# Notebook: a nanobody against an Oricola peptidase

## The target and its site

The target is a peptidase from the bacterium Oricola, an enzyme class that cuts peptide bonds; the chain used here may be only one domain of it.

Target sequence: MHADSDRREREELNAARKRGDILALSEILDRLPGGIGDNVIEVEIDREHGRFLYEIYYLGADGRRREITVDARDASILERGDD

The site combines two surfaces. The helical part offers Arg7, Arg8, Glu9, Arg10, Leu13, Asn14, Leu25, Ser26 and Leu29, with Asp6 in a loop beside them. The strand part runs from Ile41 to Ile45, with Tyr54, Tyr57 and Arg65 on other strands and Asp38, Asn39 and Val40 in a loop. Charged and greasy patches therefore sit close together.

The binder is a nanobody, a single antibody domain that meets its target through three loops, CDR1 to CDR3. Residues are numbered sequentially along each chain, not by an antibody scheme.

Starting binder: QVQLVESGGGSVQAGGSLRLSCAASGNIRSLYTLGWFRQAPGKEREGVAALLELLDRPYYADSVKGRFTVSLDNAKNTVYLQMNSLKPEDTALYYCAAGKRLLLLGFKDSEEYKYWGQGTQVTVSA

Folding the sequences together gives this model.
């Protein structure tokens, strides 16, 4: 899992975005439940079963680091972590 | 496998402007965040600004908002930091950094950046 696989994944992500197969990250952030999109610390990109996922880490109202995972196609929530 | 080279540092009087450049080369297609850090003598290194792949919004430290602007020239693989209304407290060694993580509010976390430039000195005299 070296630089070639990282580059390949990024090229595939960019192609999917240009085709309209996935949403722009800014649009995904706008679709998240209230308050999350303005408090995002970091996003990780992942692939499962041929689809792109965003793992979104954010600062909750209580100051705790929390996670929400969404499908990049439509921002549908796949998982919420930490409480 | 990524090299970052800063340039554009120098000396100016307070109120002046400087433009820093960070030329990136190597396997840059794997990078998601390009950030600027600075370190003044006797202080800890601090995050200043960042550009993110996949998001059209740069991030800034509160101390530089409205005065500094970060931008990218894709054709030259070069990130710029335009510094206006400079103050003596902006005096520092400025570093360009890059990482594989897509850092939003976390852009200030220097440990998340794998690649670093050598730094370019900015000196602002009263």
């Amino acid at each position: 899992m070296h630089a070639d696989s990282d580059r390949r994944e990024r090229e595939e992500l960019n192609a999917a975005r240009k085709r309209g197969d996935i949403l722009a990250l800014s649009e995904i952030l706008d679709r998240l439940p209230g308050g999350i999109g303005d408090n995002v610390i970091e996003v990780e990109i992942d692939r499962e079963h041929g689809r792109f996922l965003y793992e979104i880490y954010y600062l909750g109202a209580d100051g705790r680091r929390r996670e929400i995972t969404v499908d990049a196609r439509d921002a549908s929530i796949l998982e919420r972590g930490d409480d | 496998q990524v090299q970052l080279v800063e340039s554009g540092g120098g000396s100016v009087q307070a109120g002046g402007s400087l433009r820093l450049s960070c030329a990136a080369s190597g396997n840059i297609r794997s990078l998601y965040t390009l950030g600027w850090f600075r370190q003044a003598p006797g202080k800890e290194r601090e995050g200043v600004a960042a550009l993110l792949e996949l998001l059209d919004r740069p991030y800034y430290a509160d101390s530089v908002k409205g005065r500094f602007t970060v931008s990218l020239d894709n054709a030259k693989n070069t990130v710029y930091l335009q510094m206006n209304s400079l103050k003596p407290e902006d005096t520092a060694l400025y570093y360009c950094a890059a990482g594989k993580r897509l850092l939003l509010l976390g852009f200030k976390d220097s440990e998340e950046y794998k690649y670093w430039g050598q730094g370019t000195q900015v000196t602002v005299s009263a």

Every structure and every effect on binding below is computed: a plausible guess from a structure prediction model, not a laboratory result. Each mutant is compared with the parent, the best design so far.

## CDR3 along the target strand

With arginine 101 to lysine and leucine 104 to valine, the binder is expected to bind much less tightly. In the parent, Arg101 forms salt bridges with the target's Glu42 and Glu44, whereas Lys101 only grazes Glu42. Val104 keeps its backbone hydrogen bond with the target's Ile41 and its contact with Val40, but loses Glu42 and Val43. Binder Leu103 also loses Glu42. Valine is smaller than leucine, which may explain the reduced contact at 104, but the two mutations cannot be separated. The parent stays unchanged.

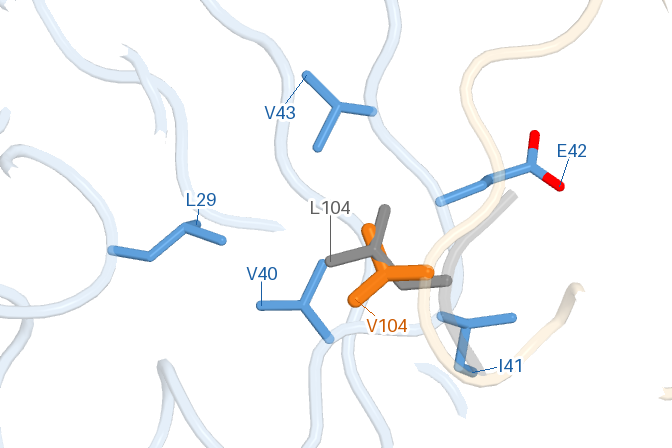
Close-up of leucine 104 to valine, with the old side chain gray, the new one orange, and the target's Leu29, Val40, Ile41, Glu42 and Val43 blue. Only one of the repeated predictions is pictured each time, with dashes for its possible hydrogen bonds; a bond that most other predictions lack is treated as absent in the text.

Predicted affinity for the lysine 100 to arginine variant stays about the same. Lys100, also in CDR3, forms a salt bridge with the target's Asp6. Arg100 makes only faint contact with Asp6 and Ala3. Both side chains are positively charged, which probably helps explain why so little changes near an acidic residue. The mutation is not carried forward.

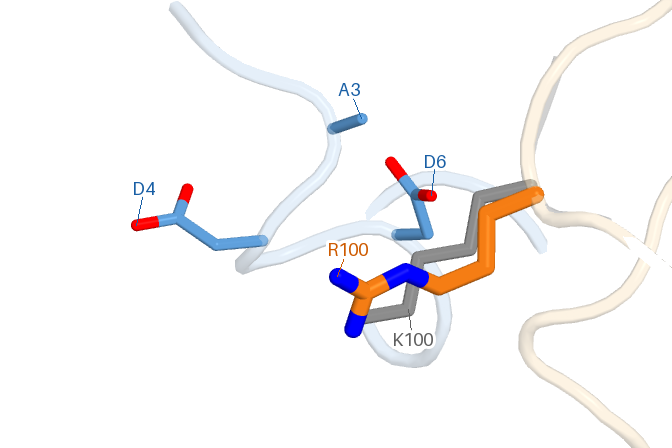
Close-up of lysine 100 to arginine, with the target's Ala3, Asp4 and Asp6.

## CDR1 and CDR2 over the helices

In this model, arginine 29 to isoleucine appears to leave the binder much worse at binding the target. In CDR1 of the parent, Arg29 lies against the target's Arg7, and its backbone hydrogen-bonds to Arg10. For the mutant, the model settles on no reliable placement, so there are no new contacts to compare. A greasy side chain is probably a poor match for a spot flanked by two charged arginines. Arginine 29 remains in the parent.

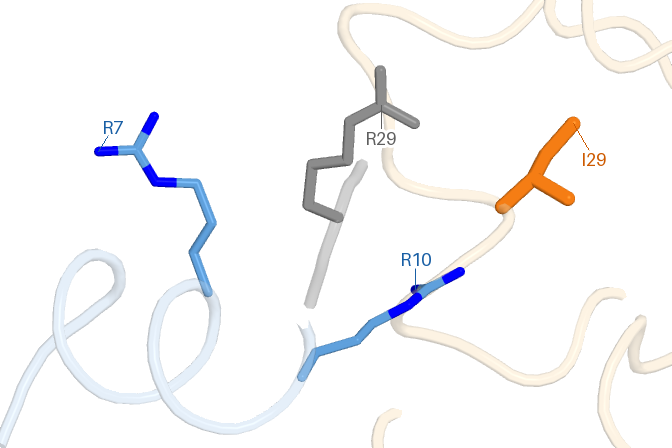
Close-up of arginine 29 to isoleucine, laid onto the earlier design's pose, with the target's Arg7 and Arg10.

With arginine 29 to proline and leucine 55 to phenylalanine, the binder is expected to bind much less tightly. Position 29 has the contacts just described; Leu55, in CDR2, nestles against the target's Leu25, Ser26 and Leu29. Again the mutant has no trustworthy placement. Phenylalanine is bulkier than leucine and may not fit where Leu55 sits, though the proline could equally be responsible. Neither mutation is kept.

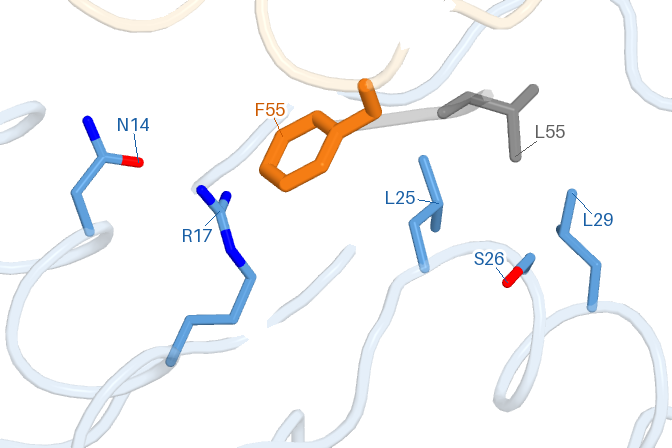
Close-up of leucine 55 to phenylalanine, laid onto the earlier design's pose, with the target's Asn14, Arg17, Leu25, Ser26 and Leu29.

Predicted affinity for the arginine 29 to glycine, glutamate 53 to leucine variant goes up. Gly29 forms backbone-to-backbone hydrogen bonds with the target's Arg7 and Arg10. In CDR2, Glu53 had a salt bridge with Arg10; Leu53 gives that up but still rests against the same residue. Nearby, binder Asn27 now touches Arg7, and binder Tyr32 gains both contact and a hydrogen bond with the target's Glu9. Binder Leu104 loses Glu42. Glycine has no side chain, which may let the loop's backbone come close to the helix. The pair came together, so neither gets sole credit. Both mutations enter the parent.

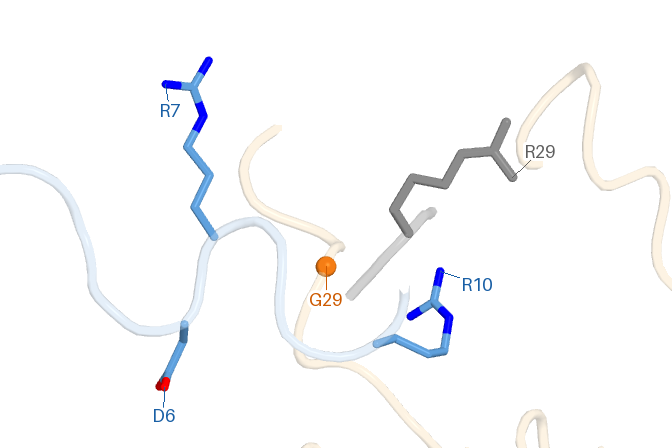
Close-up of arginine 29 to glycine, with the target's Asp6, Arg7 and Arg10.

## The leucine run of CDR3

In this model, leucine 102 to aspartate with leucine 103 to valine appears to leave the binder much worse at binding the target. Parent Leu102 lies against the target's Val43 and Ile45 and shares a backbone-to-backbone hydrogen bond with Val43; Leu103 touches Glu42. The mutant's placement is unreliable. Aspartate puts a negative charge among greasy residues and near an acidic one, a likely mismatch, although valine 103 may contribute. The parent is unchanged.

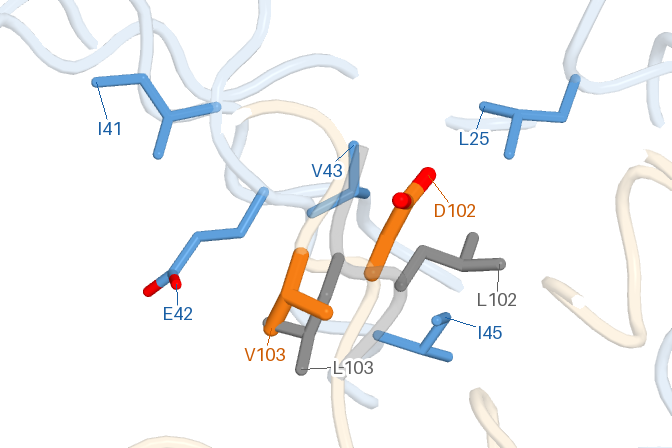
Close-up of leucine 102 to aspartate and leucine 103 to valine, laid onto the earlier design's pose, with the target's Leu25, Ile41, Glu42, Val43 and Ile45.

With leucine 103 to valine and leucine 104 to asparagine, the binder is expected to bind much less tightly. Parent Leu103 touches the target's Glu42, while Leu104 rests against Val40 and forms a backbone-to-backbone hydrogen bond with Ile41. No dependable placement emerges for the mutant. Asparagine is polar and probably suits the neighborhood of Val40 less well than leucine, but valine 103 is present here too. Both leucines stay.

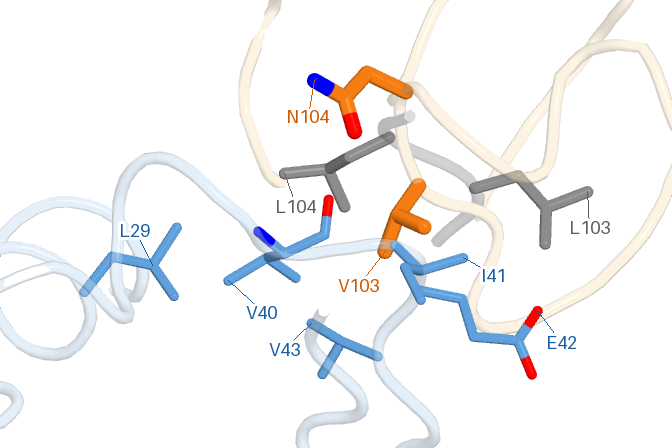
Close-up of leucine 103 to valine and leucine 104 to asparagine, laid onto the earlier design's pose, with the target's Leu29, Val40, Ile41, Glu42 and Val43.

Predicted affinity for the leucine 102 to isoleucine variant goes down. Ile102 keeps every contact Leu102 had: the target's Val43 and Ile45, and the backbone hydrogen bond with Val43. The differences lie elsewhere. Binder Gly29 swaps its backbone-to-backbone bonds with Arg7 and Arg10 for a single backbone hydrogen bond to Arg10, and binder Leu54 loses the target's Leu13, while Leu104 gains Glu42. Isoleucine is as greasy as leucine but branches differently, so shape may matter here; the local contacts do not settle it. Leucine 102 is retained.

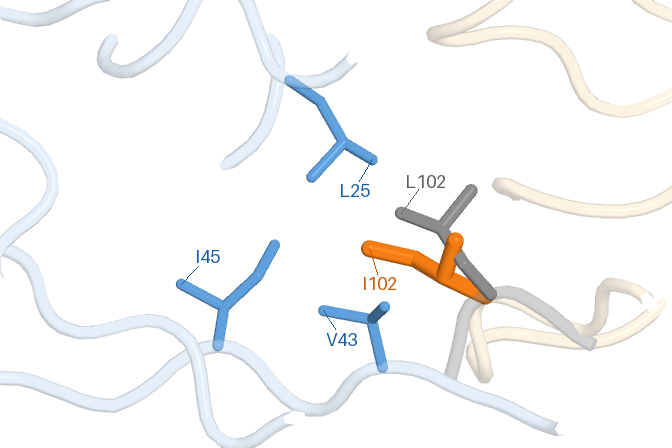
Close-up of leucine 102 to isoleucine, with the target's Leu25, Val43 and Ile45.

## CDR2 and CDR1 around Arg10

In this model, leucine 54 to phenylalanine appears to leave the binder much worse at binding the target. In CDR2 of the parent, Leu54 sits among the target's Leu13, Leu25 and Ile45, bridging helix and strand. The mutant loses any reliable placement. Phenylalanine is just as greasy but larger, so crowding is a reasonable inference. With only one mutation made, the predicted loss belongs to this position. The parent keeps leucine 54.

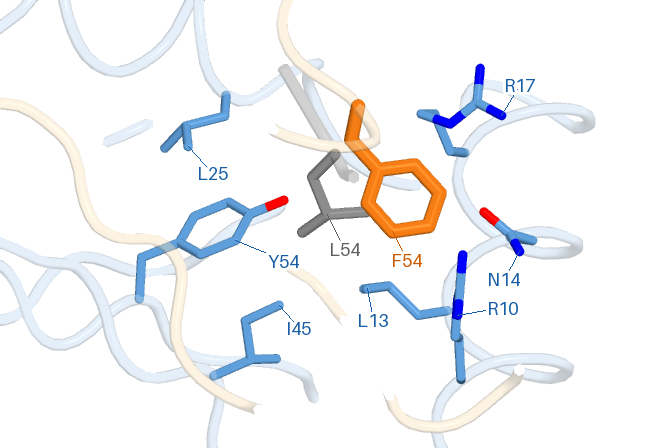
Close-up of leucine 54 to phenylalanine, with the target's Arg10, Leu13, Asn14, Arg17, Leu25, Ile45 and Tyr54.

With serine 30 to alanine and tyrosine 32 to phenylalanine, the binder is expected to bind much less tightly. Both residues are in CDR1. Ser30 touches the target's Asp6; Tyr32 hydrogen-bonds to Glu9 and also lies against Glu9, Arg10 and Ile45. The mutant has no settled placement. Phenylalanine lacks tyrosine's hydroxyl and cannot replace that side-chain hydrogen bond, a plausible part of the predicted loss, though alanine 30 cannot be excluded. The parent stands.

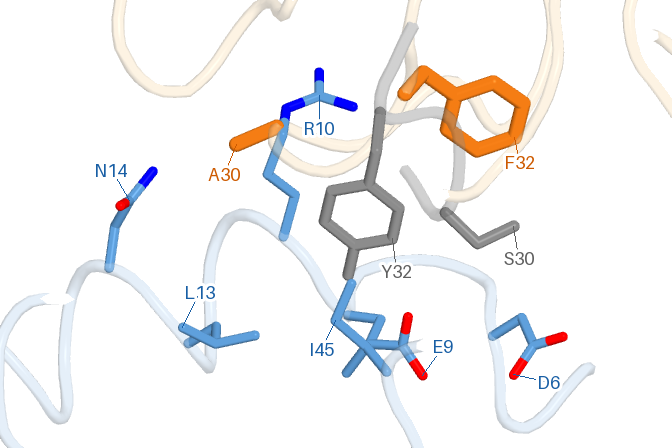
Close-up of serine 30 to alanine and tyrosine 32 to phenylalanine, laid onto the earlier design's pose, with the target's Asp6, Glu9, Arg10, Leu13, Asn14 and Ile45.

Predicted affinity for the leucine 31 to tyrosine, leucine 53 to alanine variant goes down sharply. Parent Leu31, in CDR1, contributes a backbone hydrogen bond to the target's Arg10, and Leu53, in CDR2, rests against the same residue. The model cannot place this mutant with confidence. Alanine is much smaller than leucine and probably covers Arg10 poorly, but the bulkier tyrosine may matter as much. Neither mutation is adopted.

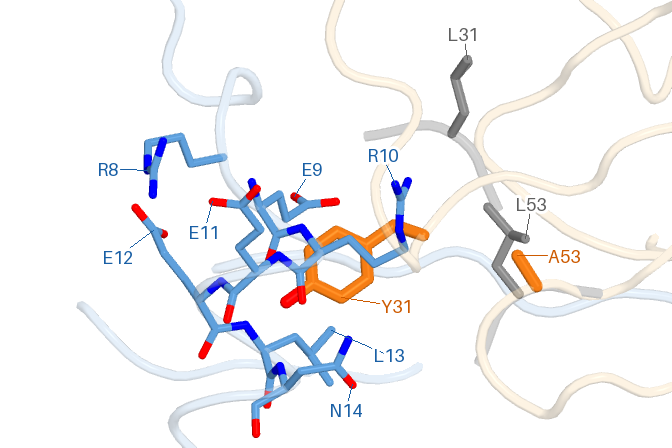
Close-up of leucine 31 to tyrosine and leucine 53 to alanine, laid onto the earlier design's pose, with the target's Arg8, Glu9, Arg10, Glu11, Glu12, Leu13 and Asn14.

In this model, leucine 31 to isoleucine appears to leave the binder better at binding the target. Ile31 keeps the backbone hydrogen bond to the target's Arg10, and the only listed gain is distant: binder Leu104 touches Glu42 again. Isoleucine matches leucine in size and greasiness, which fits the preserved contact but not the predicted improvement, which the contacts leave largely unexplained. Isoleucine 31 joins the parent.

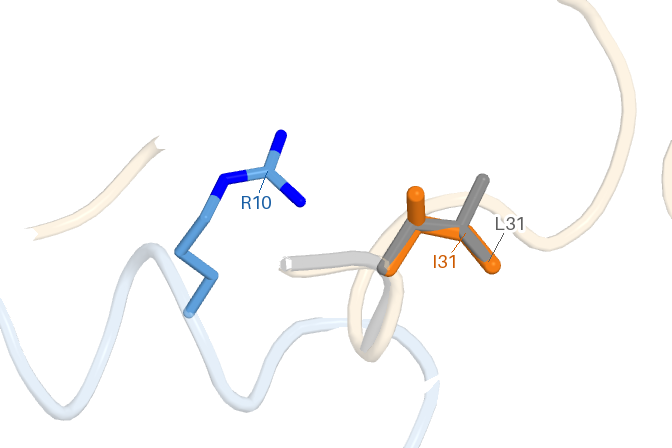
Close-up of leucine 31 to isoleucine, with the target's Arg10.

## The start of CDR3

With glycine 99 to alanine and lysine 100 to arginine, the binder is expected to bind more tightly. Neither position has a steady target contact before or after the change. The one listed gain is in CDR1, where binder Tyr32 now also touches the target's Leu13. Alanine is usually less flexible than glycine, so a steadier loop is possible, but the contacts cannot show it. Arginine 100 alone made little predicted difference in the starting design; that parent was different, so the credit remains open. Both mutations are carried forward.

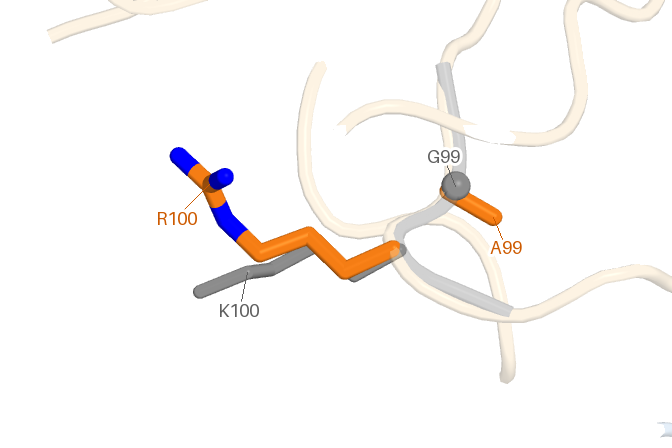
Close-up of glycine 99 to alanine and lysine 100 to arginine, with no target residue close enough to be drawn.

## CDR1 and CDR3 together

Predicted affinity for the glycine 29 to serine, leucine 105 to arginine variant goes down sharply. Ser29 trades the backbone bonds with the target's Arg7 and Arg10 for contact with Asp6 and a side-chain hydrogen bond to its backbone. Leu105 had touched Asn39 and Val40 and bonded through its backbone with Val40 and Ile41. Arg105 touches all three, and its side chain hydrogen-bonds to the backbone of Asp38, but the backbone bond with Val40 is gone. Binder Arg101 gains Tyr57, while Tyr32 loses Leu13, Leu102 loses Ile45, and Gly106 loses its backbone bond with Ile41. The new polar contacts apparently do not make up for these losses, whichever mutation drives them. The parent remains.

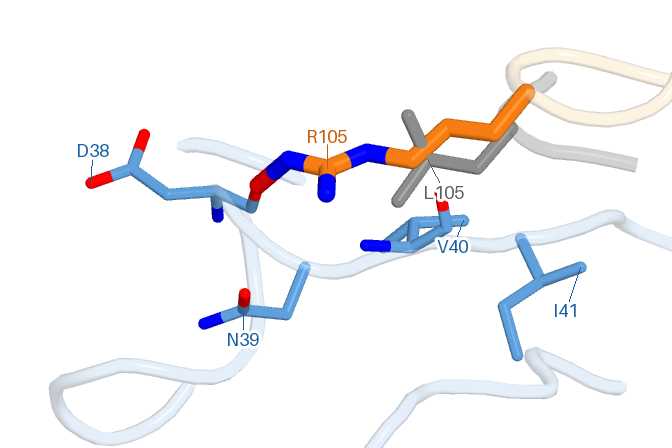
Close-up of leucine 105 to arginine, with the target's Asp38, Asn39, Val40 and Ile41.

In this model, glycine 29 to leucine with leucine 102 to phenylalanine appears to leave the binder much worse at binding the target. Phe102 keeps the target's Val43 and Ile45, including the backbone bond with Val43, and adds Leu25. Leu29 touches Arg10 but loses the backbone bonds with Arg7 and Arg10. Binder Tyr32 loses Glu9 entirely, and Leu53 loses Arg10. The added bulk at 29 may disturb this region, though the larger ring at 102 could also contribute. Glycine 29 and leucine 102 stay.

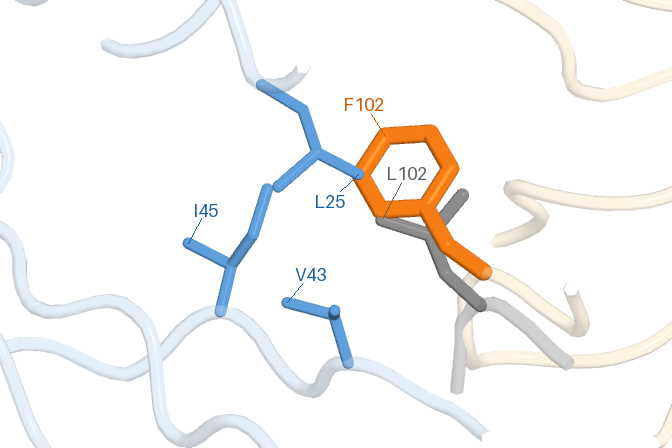
Close-up of leucine 102 to phenylalanine, with the target's Leu25, Val43 and Ile45.

With leucine 105 to alanine and lysine 108 to leucine, the binder is expected to bind much less tightly. Ala105 keeps a backbone bond with the target's Ile41 and touches it, but loses Asn39 and Val40. Position 108 has no steady target contact in either version. Elsewhere, binder Leu102 no longer touches Val43 or Ile45, and Gly106 loses its backbone bond with Ile41. Alanine's smaller side chain may explain the lost contact at 105; any effect of leucine 108 is unresolved. Neither mutation is kept.

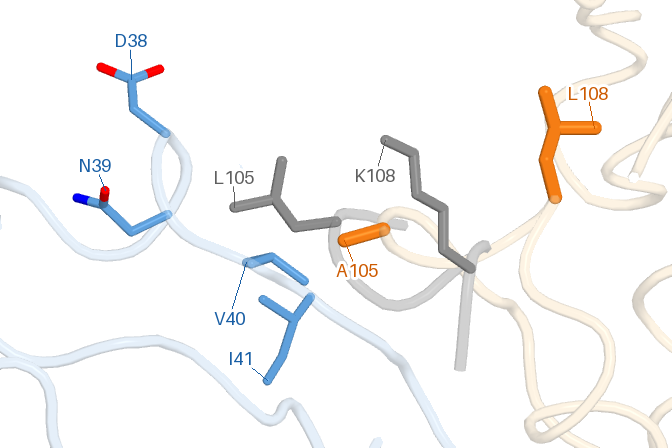
Close-up of leucine 105 to alanine and lysine 108 to leucine, with the target's Asp38, Asn39, Val40 and Ile41.

## The whole interface

The best design is the parent that stands after this mutant. It carries glycine 29, isoleucine 31, leucine 53, alanine 99 and arginine 100, and its predicted affinity is far better than that of the starting binder. The model places it with confidence.

Final binder: QVQLVESGGGSVQAGGSLRLSCAASGNIGSIYTLGWFRQAPGKEREGVAALLLLLDRPYYADSVKGRFTVSLDNAKNTVYLQMNSLKPEDTALYYCAAARRLLLLGFKDSEEYKYWGQGTQVTVSA

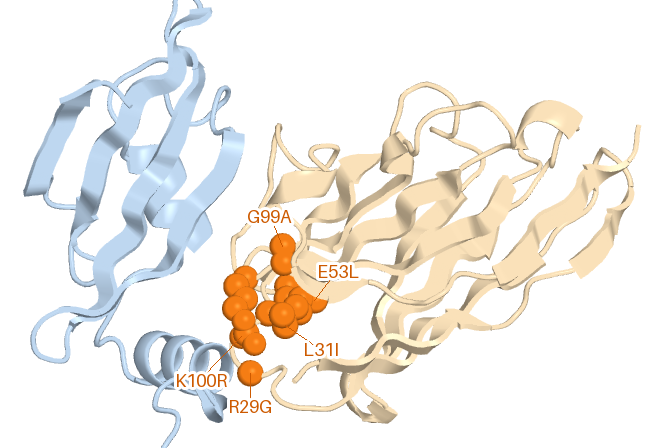
The whole final complex, with the target pale blue, the binder pale orange, and side chains that differ from the start shown as orange spheres.

## What this target wants from a binder

Over the helices, the predictions favor a CDR1 that works largely through its backbone. Glycine at 29 suits the stretch from Arg7 to Arg10; isoleucine is predicted to be much worse there, and proline, serine and leucine appear only in losing pairs. Isoleucine is favored at 31. Tyrosine at 32 is worth keeping for its hydrogen bond to the target's Glu9, although phenylalanine was tried only alongside a change at 30.

In CDR2, medium-sized greasy side chains are favored. Leucine 54 fits between the target's helix and strand, and phenylalanine there is clearly disfavored. Leucine at 55 looks similar, with less certainty. Leucine at 53 can rest against Arg10 without a salt bridge, while alanine may be too small.

In CDR3, the predictions favor the leucines from 102 to 105, which line the strand and its neighboring loop alongside several backbone hydrogen bonds. Position 102 is sensitive even to isoleucine. At 103, 104 and 105 every substitution lowers predicted affinity, but always in company, so the individual costs are unknown. Arginine at 101 answers the target's Glu42 and Glu44, and lysine looks like a weaker substitute, again untested alone. Alanine 99 and arginine 100 are favored as a pair, without a contact that explains why.

What to avoid, then, is extra bulk at 54, a greasy side chain at 29, and, more tentatively, acidic or polar replacements within the leucine run. New contacts are no guarantee either: several mutants gain some and are still predicted to bind less tightly.